# Mutational analysis of a nanobody designed against a TrfB repressor domain protein

The target was a bacterial TrfB transcriptional repressor protein domain-containing protein.

Target sequence: MSETVKSQKQTRVRCSDEQFLEAVFSSKTYAEVAEKTGQKVASTMARYSRTKKALAAKGVELPEMERKKPNRTVDNVANMAAIVERLKAYHSNT

Starting nanobody (VHH), numbered sequentially along the chain: DVQLQESGGGLVQAGGSLRLSCAASGSTSNIFLRGWWRQAPGKEREFVARIYFNGNIELADSVKGRFTISIDSAENTLALQMNRLKPEDTAVYYCFALSYGRYWGQGTQVTVSS

This is the structural model for those sequences.
């Protein structure tokens, strides 16, 4: 019996592209994809991003993933200067 | 849909062994993983063991070295061999399959007496 107990964090075993894509097309969140493939969520997000870019170059789109994040008044750097400049340019806010 | 049918639960003395089985039927060609979860009274359901389609196995730290998970592909049956059972292993054990949906068995009681 070779079920050696390990204290290794987690095995970064990559699933096949077919398995990964089946998981992506049947999931709404990165967490669901990660659960189906046995990968970390961070690794799943990275693979999804690379795969999306590669497929976009061939005109193929993947389903968008929903994200769980805390509520924030500002999303990213694009909110920074662009929103401020828009508000300075317009007196009425949209 | 996937239907899961469990068997093998019961009462066993501490230090003993028990083997749970879970037969899967229905649309079983698209299962990403199968596994076992358990719930003790007053506690949250917790992960015990799972096996992925590619053969990777994960076990909860609390059962490593004592429990073994396997699949008999010819009979489409998931098994959990539980050895060196402890009173804290007492729980309802649920068979689980993750396909395009989540499918649970009805659960089987395992009681480990000291």
């Amino acid at each position: 019996m070779s079920e050696t107990v390990k204290s290794q964090k987690q095995t970064r075993v990559r699933c096949s592209d077919e398995q990964f894509l089946e998981a992506v097309f049947s999931s709404k969140t990165y967490a669901e994809v990660a659960e189906k493939t046995g990968q970390k969520v961070a690794s799943t997000m990275a693979r999804y991003s690379r795969t999306k870019k590669a497929l976009a170059a061939k005109g193929v789109e993947l389903p968008e993933m929903e994200r769980k994040k805390p509520n924030r008044t500002v999303d990213n750097v694009a909110n920074m200067a662009a929103i401020v400049e828009r508000l300075k340019a317009y007196h009425s806010n949209t | 849909d996937v239907q899961l049918q469990e068997s093998g639960g019961g009462l066993v003395q501490a230090g003993g062994s028990l083997r749970l089985s879970c037969a899967a039927s229905g649309s079983t060609s698209n299962i990403f993983l199968r596994g076992w979860w358990r719930q003790a009274p007053g506690k949250e359901r917790e992960f015990v063991a799972r096996i992925y389609f590619n053969g990777n196995i994960e076990l909860a730290d609390s059962v490593k070295g004592r429990f073994t998970i396997s699949i008999d592909s010819a009979e489409n049956t998931l098994a959990l061999q539980m050895n060196r059972l402890k009173p804290e292993d007492t729980a309802v054990y649920y068979c689980f399959a993750l396909s395009y949906g989540r499918y649970w068995g009805q659960g089987t009681q395992v009681t480990v007496s000291s």

Each outcome is a prediction drawn from a modeled interface, and neither structures nor binding were measured.

(1) Glu58Asp shortened an acidic side chain in CDR2 of the nanobody. Glu58 had no assignable contacts, because the starting design could not be placed reliably on the target. The predicted interaction between the target and the Glu58Asp variant benefited greatly. A defined complex emerged, in which Asp58 formed a salt bridge with target Arg12. Since the charge was unchanged, the gain probably reflected geometry, with the shorter, less flexible side chain holding its carboxylate in a more favorable position. This variant became the current lead.

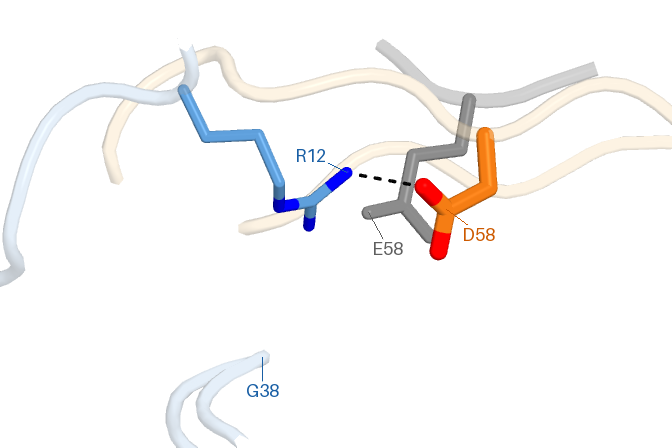
Glu58Asp beside target Arg12 and Gly38, with the old side chain in gray, the new one in orange and target residues in blue. Each close-up shows one of several predicted models, with close polar atoms joined by dashes; only those that persist from model to model count as bonds in the text.

(2) Asp58Glu was combined with Gly101Thr in CDR3. In the current lead, Asp58 paired with target Arg12, whereas Gly101 made no persistent contact. The variant gave a large loss of predicted affinity. No dependable binding mode remained. The return to glutamate was the likely cause, given the behavior of the starting design, although a contribution from Thr101 could not be excluded.

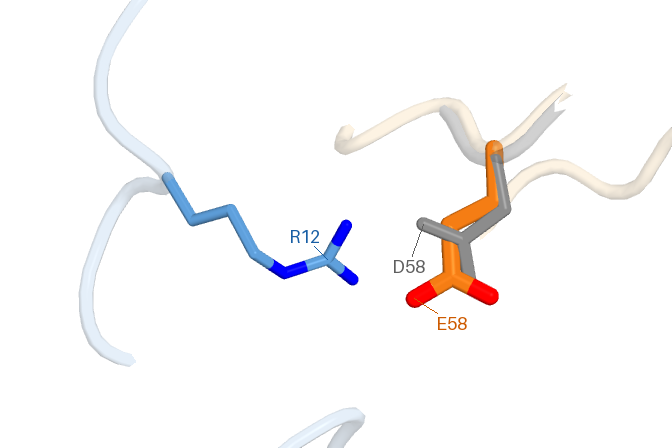
Asp58Glu near target Arg12, with the variant superimposed on the earlier design's pose.

(3) Asn56Ser altered a CDR2 residue that lay against target Arg12 and Val13 and hydrogen-bonded to the Val13 backbone. The main finding for Asn56Ser was that it greatly weakened the predicted interaction. The nanobody no longer had a defined position, and the mutation was dropped. Serine is polar but shorter than asparagine, and it probably could neither reach the target backbone nor fill the same space along this loop.

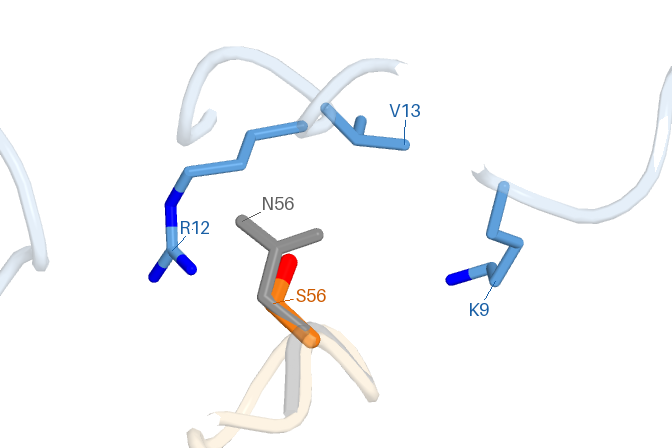
Asn56Ser overlaid on the earlier pose, with target Lys9, Arg12 and Val13.

(4) Phe32Leu replaced a CDR1 ring that rested on Glu22, Ala23 and Lys36 in the helical part of the target. It appeared that Phe32Leu left predicted affinity far lower. The model yielded no reliable complex. Because leucine is also nonpolar, hydrophobicity alone seemed insufficient here. A broad, flat ring may be better able to cover the alanine methyl group and the aliphatic portions of the glutamate and lysine.

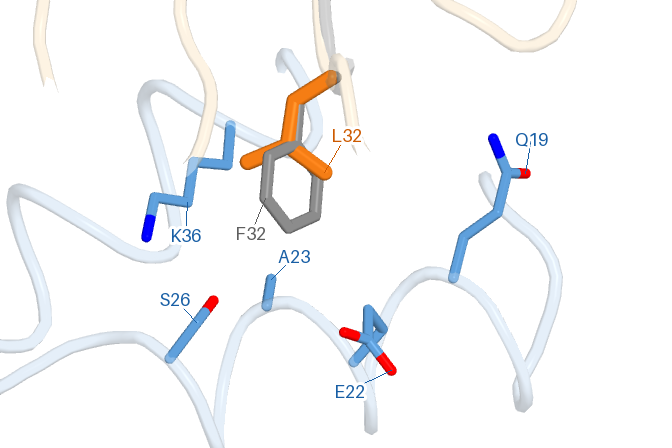
Phe32Leu overlaid on the earlier pose, among target Gln19, Glu22, Ala23, Ser26 and Lys36.

(5) Phe32Glu and Asn54Val were introduced together. Phe32 contacted target Glu22, Ala23 and Lys36, and Asn54 hydrogen-bonded to the backbone of target Val13. The modeled interaction with this variant suffered severely, and no contacts could be assigned. Glutamate plausibly cost the ring's packing while bringing a like charge near target Glu22, and valine has no side-chain group for hydrogen bonding. The two effects could not be separated.

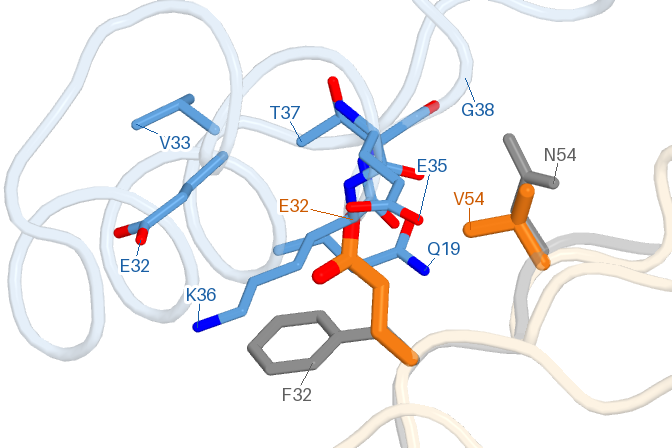
Phe32Glu and Asn54Val overlaid on the earlier pose, with target residues including Gln19, Glu35, Lys36, Thr37 and Gly38.

(6) Phe32Asp, made alone, put a short acidic residue in place of the ring lying on target Glu22, Ala23 and Lys36. The result was a large predicted affinity loss. The variant lacked a trustworthy orientation on the target. Any attraction to target Lys36 apparently failed to offset the missing aromatic surface and the proximity of target Glu22.

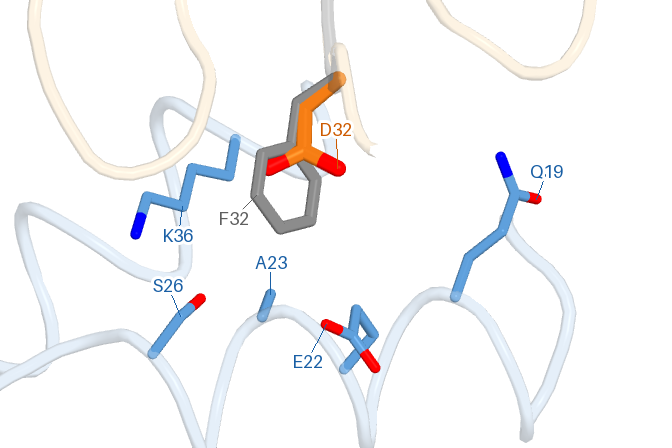
Phe32Asp overlaid on the earlier pose, with target Gln19, Glu22, Ala23, Ser26 and Lys36.

(7) Leu98Thr changed a CDR3 residue that packed against target Glu35 and Lys36. The point to note about Leu98Thr was that it weakened the predicted interaction. The complex persisted, with Thr98 still touching target Lys36 but no longer Glu35, and nanobody Ser99 gained a backbone hydrogen bond to Lys36. That bond apparently did not make up for the smaller nonpolar surface of threonine, and Leu98 was retained.

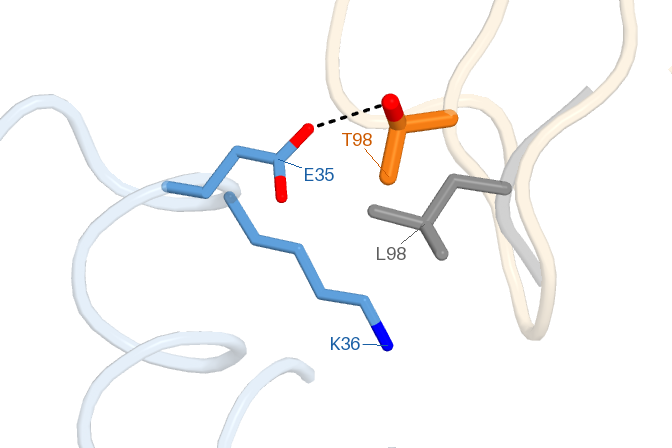
Leu98Thr beside target Glu35 and Lys36.

(8) Phe32Leu, Ile57Ser, Leu98Lys and Arg102Gln spanned all three CDRs. Phe32 sat on target Glu22, Ala23 and Lys36, Ile57 grazed target Arg12, Leu98 lay against target Glu35 and Lys36, and Arg102 formed a salt bridge with that same glutamate. These mutations seemed to leave computed affinity much lower. No well-defined complex was obtained. Phe32Leu had produced such a loss by itself, so little could be inferred about the other three mutations.

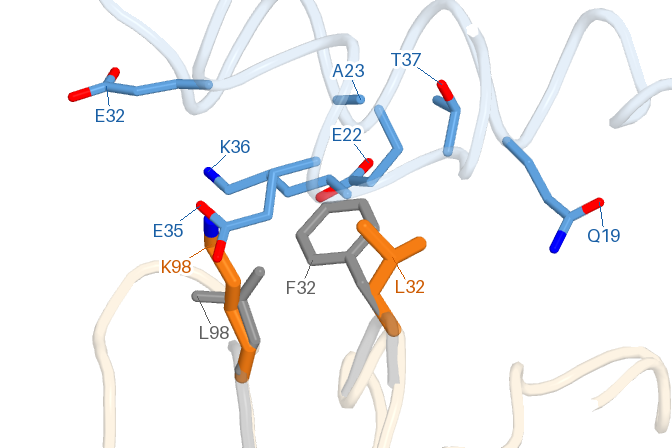
Phe32Leu and Leu98Lys overlaid on the earlier pose, with target residues including Glu22, Ala23, Glu35 and Lys36.

(9) Gly55Tyr and Asn56Ile changed adjacent CDR2 positions. Gly55 had no lasting contact, while Asn56 packed along target Arg12 and Val13 and bonded to the backbone of the latter. The predicted interaction between the target and this variant suffered greatly, and its placement became uncertain. Isoleucine lacks the amide of asparagine, so the result agreed with variant 3 in suggesting a need for that group. Replacing glycine with a bulky residue may also have strained the CDR2 turn.

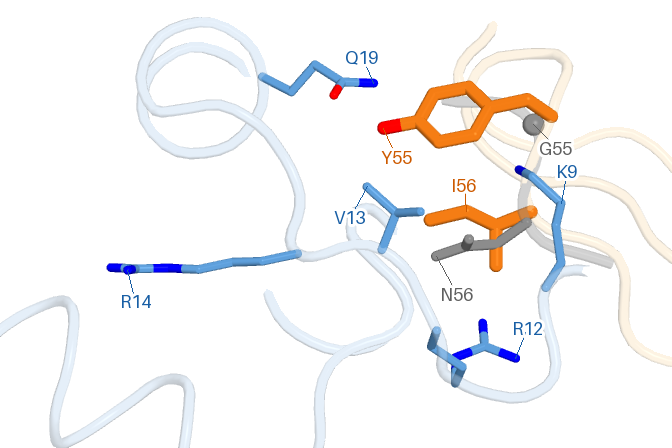
Asn56Ile and Gly55Tyr overlaid on the earlier pose, with target Lys9, Arg12, Val13, Arg14 and Gln19.

(10) Phe32Trp and Leu33Asn were made together in CDR1. Phe32 covered target Glu22, Ala23 and Lys36, and Leu33 only brushed target Glu35. The variant produced a gain in predicted affinity. Trp32 kept the partners of the phenylalanine, Asn33 hydrogen-bonded to the backbone of target Glu35, and nanobody Arg50 acquired a salt bridge with Glu35. The larger ring may have covered the helical patch more fully, and the amide may have turned a marginal contact into a specific one, but neither mutation was tested alone. Both were carried forward in the new current lead.

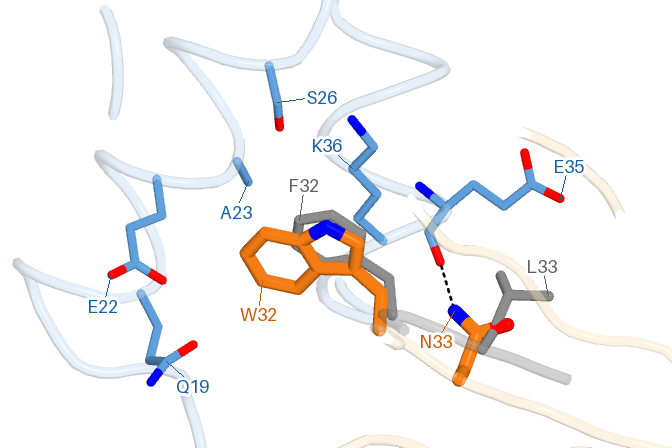
Phe32Trp and Leu33Asn with target Gln19, Glu22, Ala23, Ser26, Glu35 and Lys36.

(11) Asn33His, Phe53Val, Phe96Asn and Arg102Asn were combined. Three of the original residues met target Glu35: Asn33 bonded to its backbone, Phe96 touched it lightly and Arg102 paired with its charge. Phe53 rested on target Cys15 and Gln19. The key observation was that this set greatly weakened the modeled interaction. The nanobody shifted, leaving His33 packed against Glu35 without the hydrogen bond and Val53 scarcely reaching Gln19. Asn96 and Asn102 made no steady contact, and the salt bridge from nanobody Arg50 disappeared. Lost polar bonding around target Glu35 and reduced packing at position 53 probably both contributed.

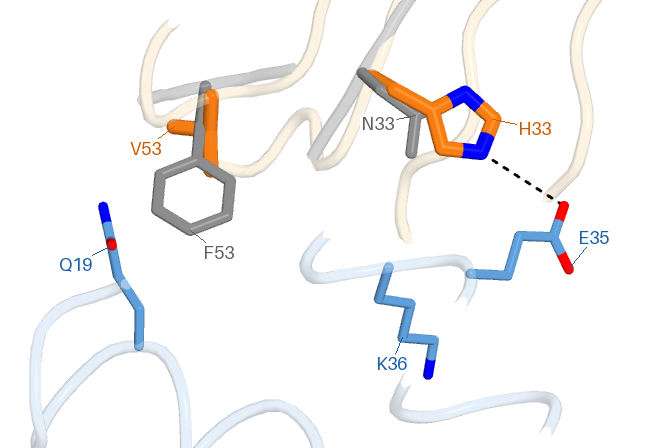
Phe53Val and Asn33His near target Gln19, Glu35 and Lys36, with the old binder superimposed on the new pose.

(12) Tyr52Phe and Ile57Phe in CDR2 were accompanied by Ser99Ala and Tyr100Gln in CDR3. Tyr52 lay on target Lys36, Thr37 and Gly38, and Ile57 made a backbone hydrogen bond to target Arg12. Ser99 grazed target Lys36, and Tyr100 had no stable partner. The four mutations appeared to leave predicted affinity higher. Phe52 preserved the tyrosine's packing, while Phe57 lay along target Gln8, Lys9 and Gln10 and made backbone hydrogen bonds to Gln10 and Arg12. The nanobody framework also engaged target Gln8, through packing by Thr68 and a backbone hydrogen bond from Ile69. Ala99 and Gln100 made no steady contact, Arg50 lost its salt bridge to target Glu35, and Asn56 ceased packing on target Val13. Extension of the interface along the target's N-terminal loop was the likeliest explanation, although Ile57Phe was not isolated. The variant, with all four mutations, became the current lead.

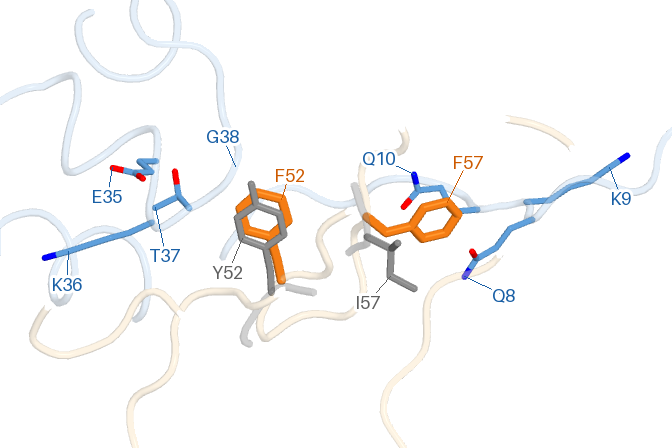
Tyr52Phe and Ile57Phe with target Gln8 to Gln10 and Glu35 to Gly38.

(13) The next variant carried Asn33Asp, Phe52Pro, Phe53Arg and Phe57Thr. Asn33 bonded to the backbone of target Glu35, Phe52 covered target Lys36 to Gly38, Phe53 met target Cys15 and Gln19, and Phe57 lay along target Gln8 to Gln10. The computed interaction suffered heavily, and no credible binding mode was found. Removing three rings presumably stripped much of the CDR2 packing. Proline may also have distorted the backbone, and aspartate may have been repelled by target Glu35.

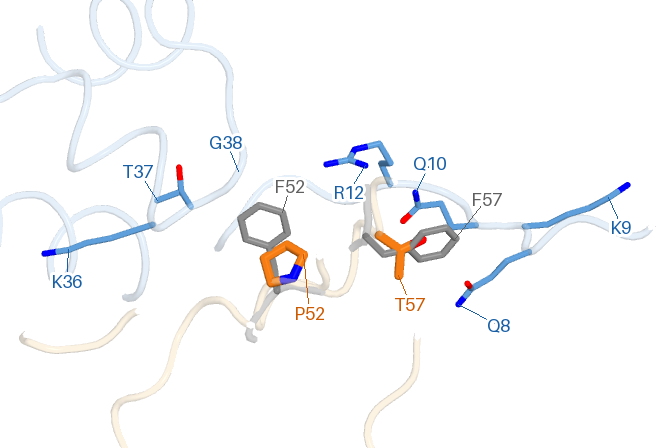
Phe57Thr and Phe52Pro overlaid on the earlier pose, with target Gln8 to Gln10, Arg12 and Lys36 to Gly38.

(14) Phe53Ser, Asn56Gln, Phe57Ser and Arg102His were introduced together. Phe53 contacted target Cys15 and Gln19, Asn56 met target Arg12 and the Val13 backbone, Phe57 engaged target Gln8 to Gln10 and Arg12, and Arg102 paired with target Glu35. This variant led to a large loss of predicted affinity. Its position on the target was unresolved. The serines probably offered too little surface, glutamine may have displaced the amide, and histidine, being shorter and mostly neutral, was an unlikely substitute for arginine. Their individual shares were unknown.

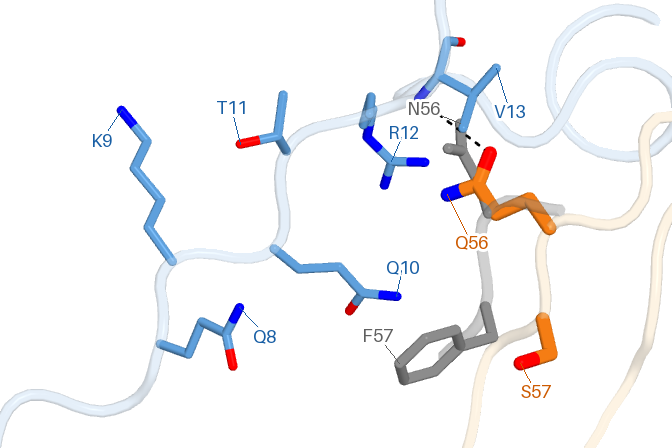
Asn56Gln and Phe57Ser beside the target segment from Gln8 to Val13.

(15) Phe57Ile was paired with the charge reversal Asp58Arg. Phe57 packed along target Gln8 to Gln10, with backbone hydrogen bonds to Gln10 and Arg12, and Asp58 formed the salt bridge with target Arg12. The central result was that the pair greatly weakened the predicted interaction. In a shifted complex, Ile57 only skimmed target Lys9 and Gln10, Arg58 bonded to the backbone of target Gly38, and nanobody Arg50 regained its salt bridge with target Glu35. These contacts apparently could not compensate for losing the ring and replacing the acidic partner of Arg12 with a like charge.

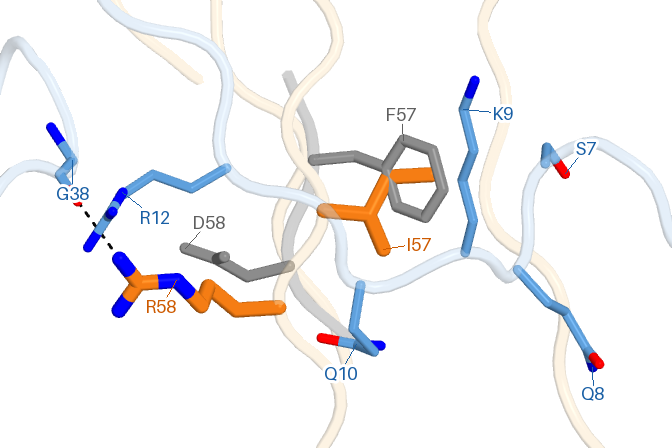
Phe57Ile and Asp58Arg with target Ser7 to Gln10, Arg12 and Gly38.

(16) Trp32Phe, Phe52Tyr, Phe57Ile and Asp58Glu restored four starting residues. Trp32 rested on target Glu22, Ala23 and Lys36, Phe52 on target Lys36 to Gly38, and Phe57 on target Gln8 to Gln10, while Asp58 paired with target Arg12. The reversions seemed to leave modeled affinity far lower. Phe32, Tyr52 and Glu58 kept the corresponding contacts, but Ile57 had no steady partner, and framework Thr68 and Ile69 released target Gln8. Nanobody Asn33 gained a hydrogen bond to the backbone of target Lys36, and Arg50 a salt bridge with target Glu35. Disengagement from the N-terminal loop was the most visible likely cause. Glutamate at position 58 could evidently reach target Arg12, so the mere presence of that salt bridge did not explain the earlier advantage of aspartate.

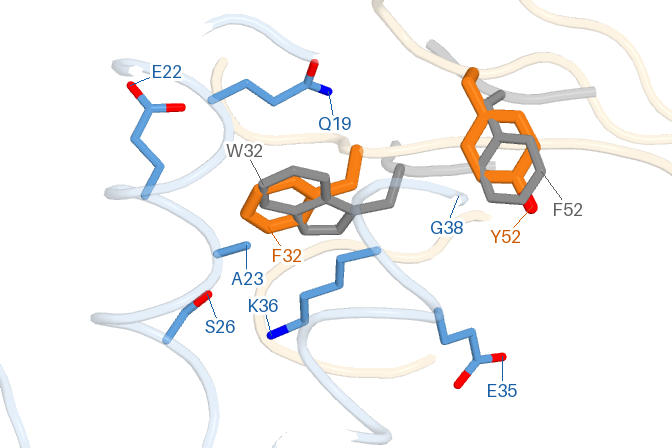
Trp32Phe and Phe52Tyr with target residues including Glu22, Ala23, Glu35, Lys36 and Gly38.

(17) Arg102Ala truncated the CDR3 side chain that formed a salt bridge with target Glu35. The predicted interaction between the target and the Arg102Ala variant suffered. The complex remained defined, but Ala102 made no lasting contact. This single mutation suggested that the charge pair contributed to the interface without being required to orient the nanobody.

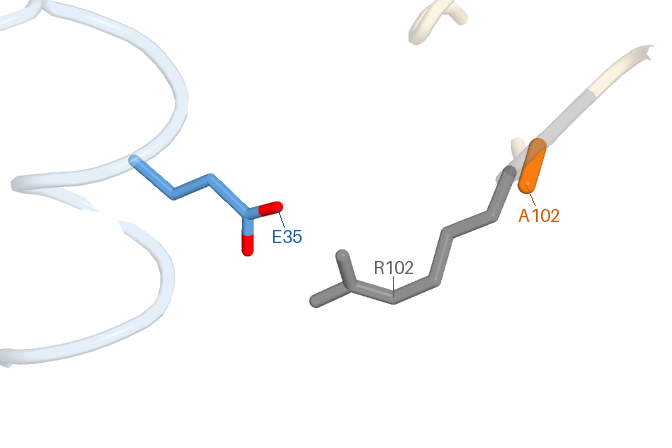
Arg102Ala beside target Glu35.

(18) Phe53Leu, Asn54Gly, Gly55Thr and Phe57Tyr were all made in CDR2. Phe53 packed against target Cys15 and Gln19, Asn54 lightly touched target Val13 and Cys15, Gly55 grazed target Gln10, and Phe57 engaged target Gln8 to Gln10 and Arg12. The variant showed a large predicted affinity loss. It could not be positioned with confidence and was not retained. Moving the glycine may have reshaped the turn, although the smaller residue at position 53 or the added hydroxyl at position 57 could also have been responsible.

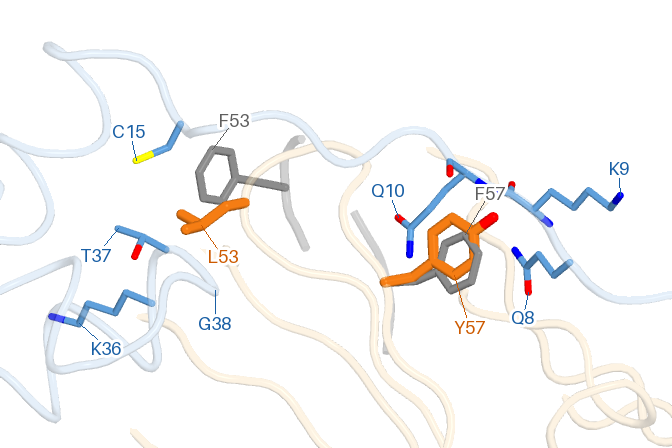
Phe53Leu and Phe57Tyr overlaid on the earlier pose, with target Gln8 to Gln10, Cys15 and Lys36 to Gly38.

The best design overall was variant 12, which carried Phe32Trp, Leu33Asn, Tyr52Phe, Ile57Phe, Glu58Asp, Ser99Ala and Tyr100Gln. Its predicted binding was far better than that of the starting design, and its interface was modeled with moderate confidence.

Final sequence: DVQLQESGGGLVQAGGSLRLSCAASGSTSNIWNRGWWRQAPGKEREFVARIFFNGNFDLADSVKGRFTISIDSAENTLALQMNRLKPEDTAVYYCFALAQGRYWGQGTQVTVSS

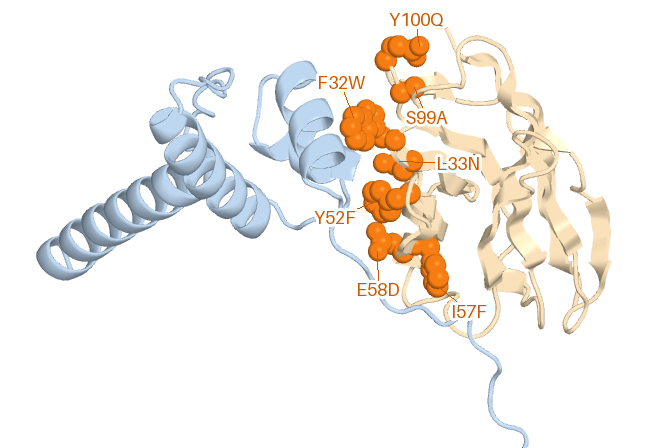
The final complex, with the target in pale blue, the nanobody in pale orange and side chains that differ from the start as orange spheres.

Taken together, the predictions favored a binder that engaged both the target's N-terminal loop and its helical surface. Along the loop, they favored aspartate at nanobody position 58 opposite target Arg12 and asparagine at position 56 against the target Val13 backbone, each supported by a single mutation. Phenylalanine at position 57 accompanied further contact with target Gln8 to Gln10, assisted by framework Thr68 and Ile69.

On and beside the helices, the predictions favored an aromatic residue at position 32 over target Glu22, Ala23 and Lys36, leucine at position 98 against target Glu35 and Lys36, and arginine at position 102 to pair with Glu35. Support came only from combined mutations for asparagine at position 33 bonding to the target Glu35 backbone, a ring at position 52 over target Lys36 to Gly38, and a ring at position 53 on target Cys15 and Gln19. The predictions disfavored leucine or an acidic residue at position 32, smaller side chains at positions 56, 98 and 102, and combinations that removed the CDR2 rings or lengthened or reversed the charged side chain at position 58.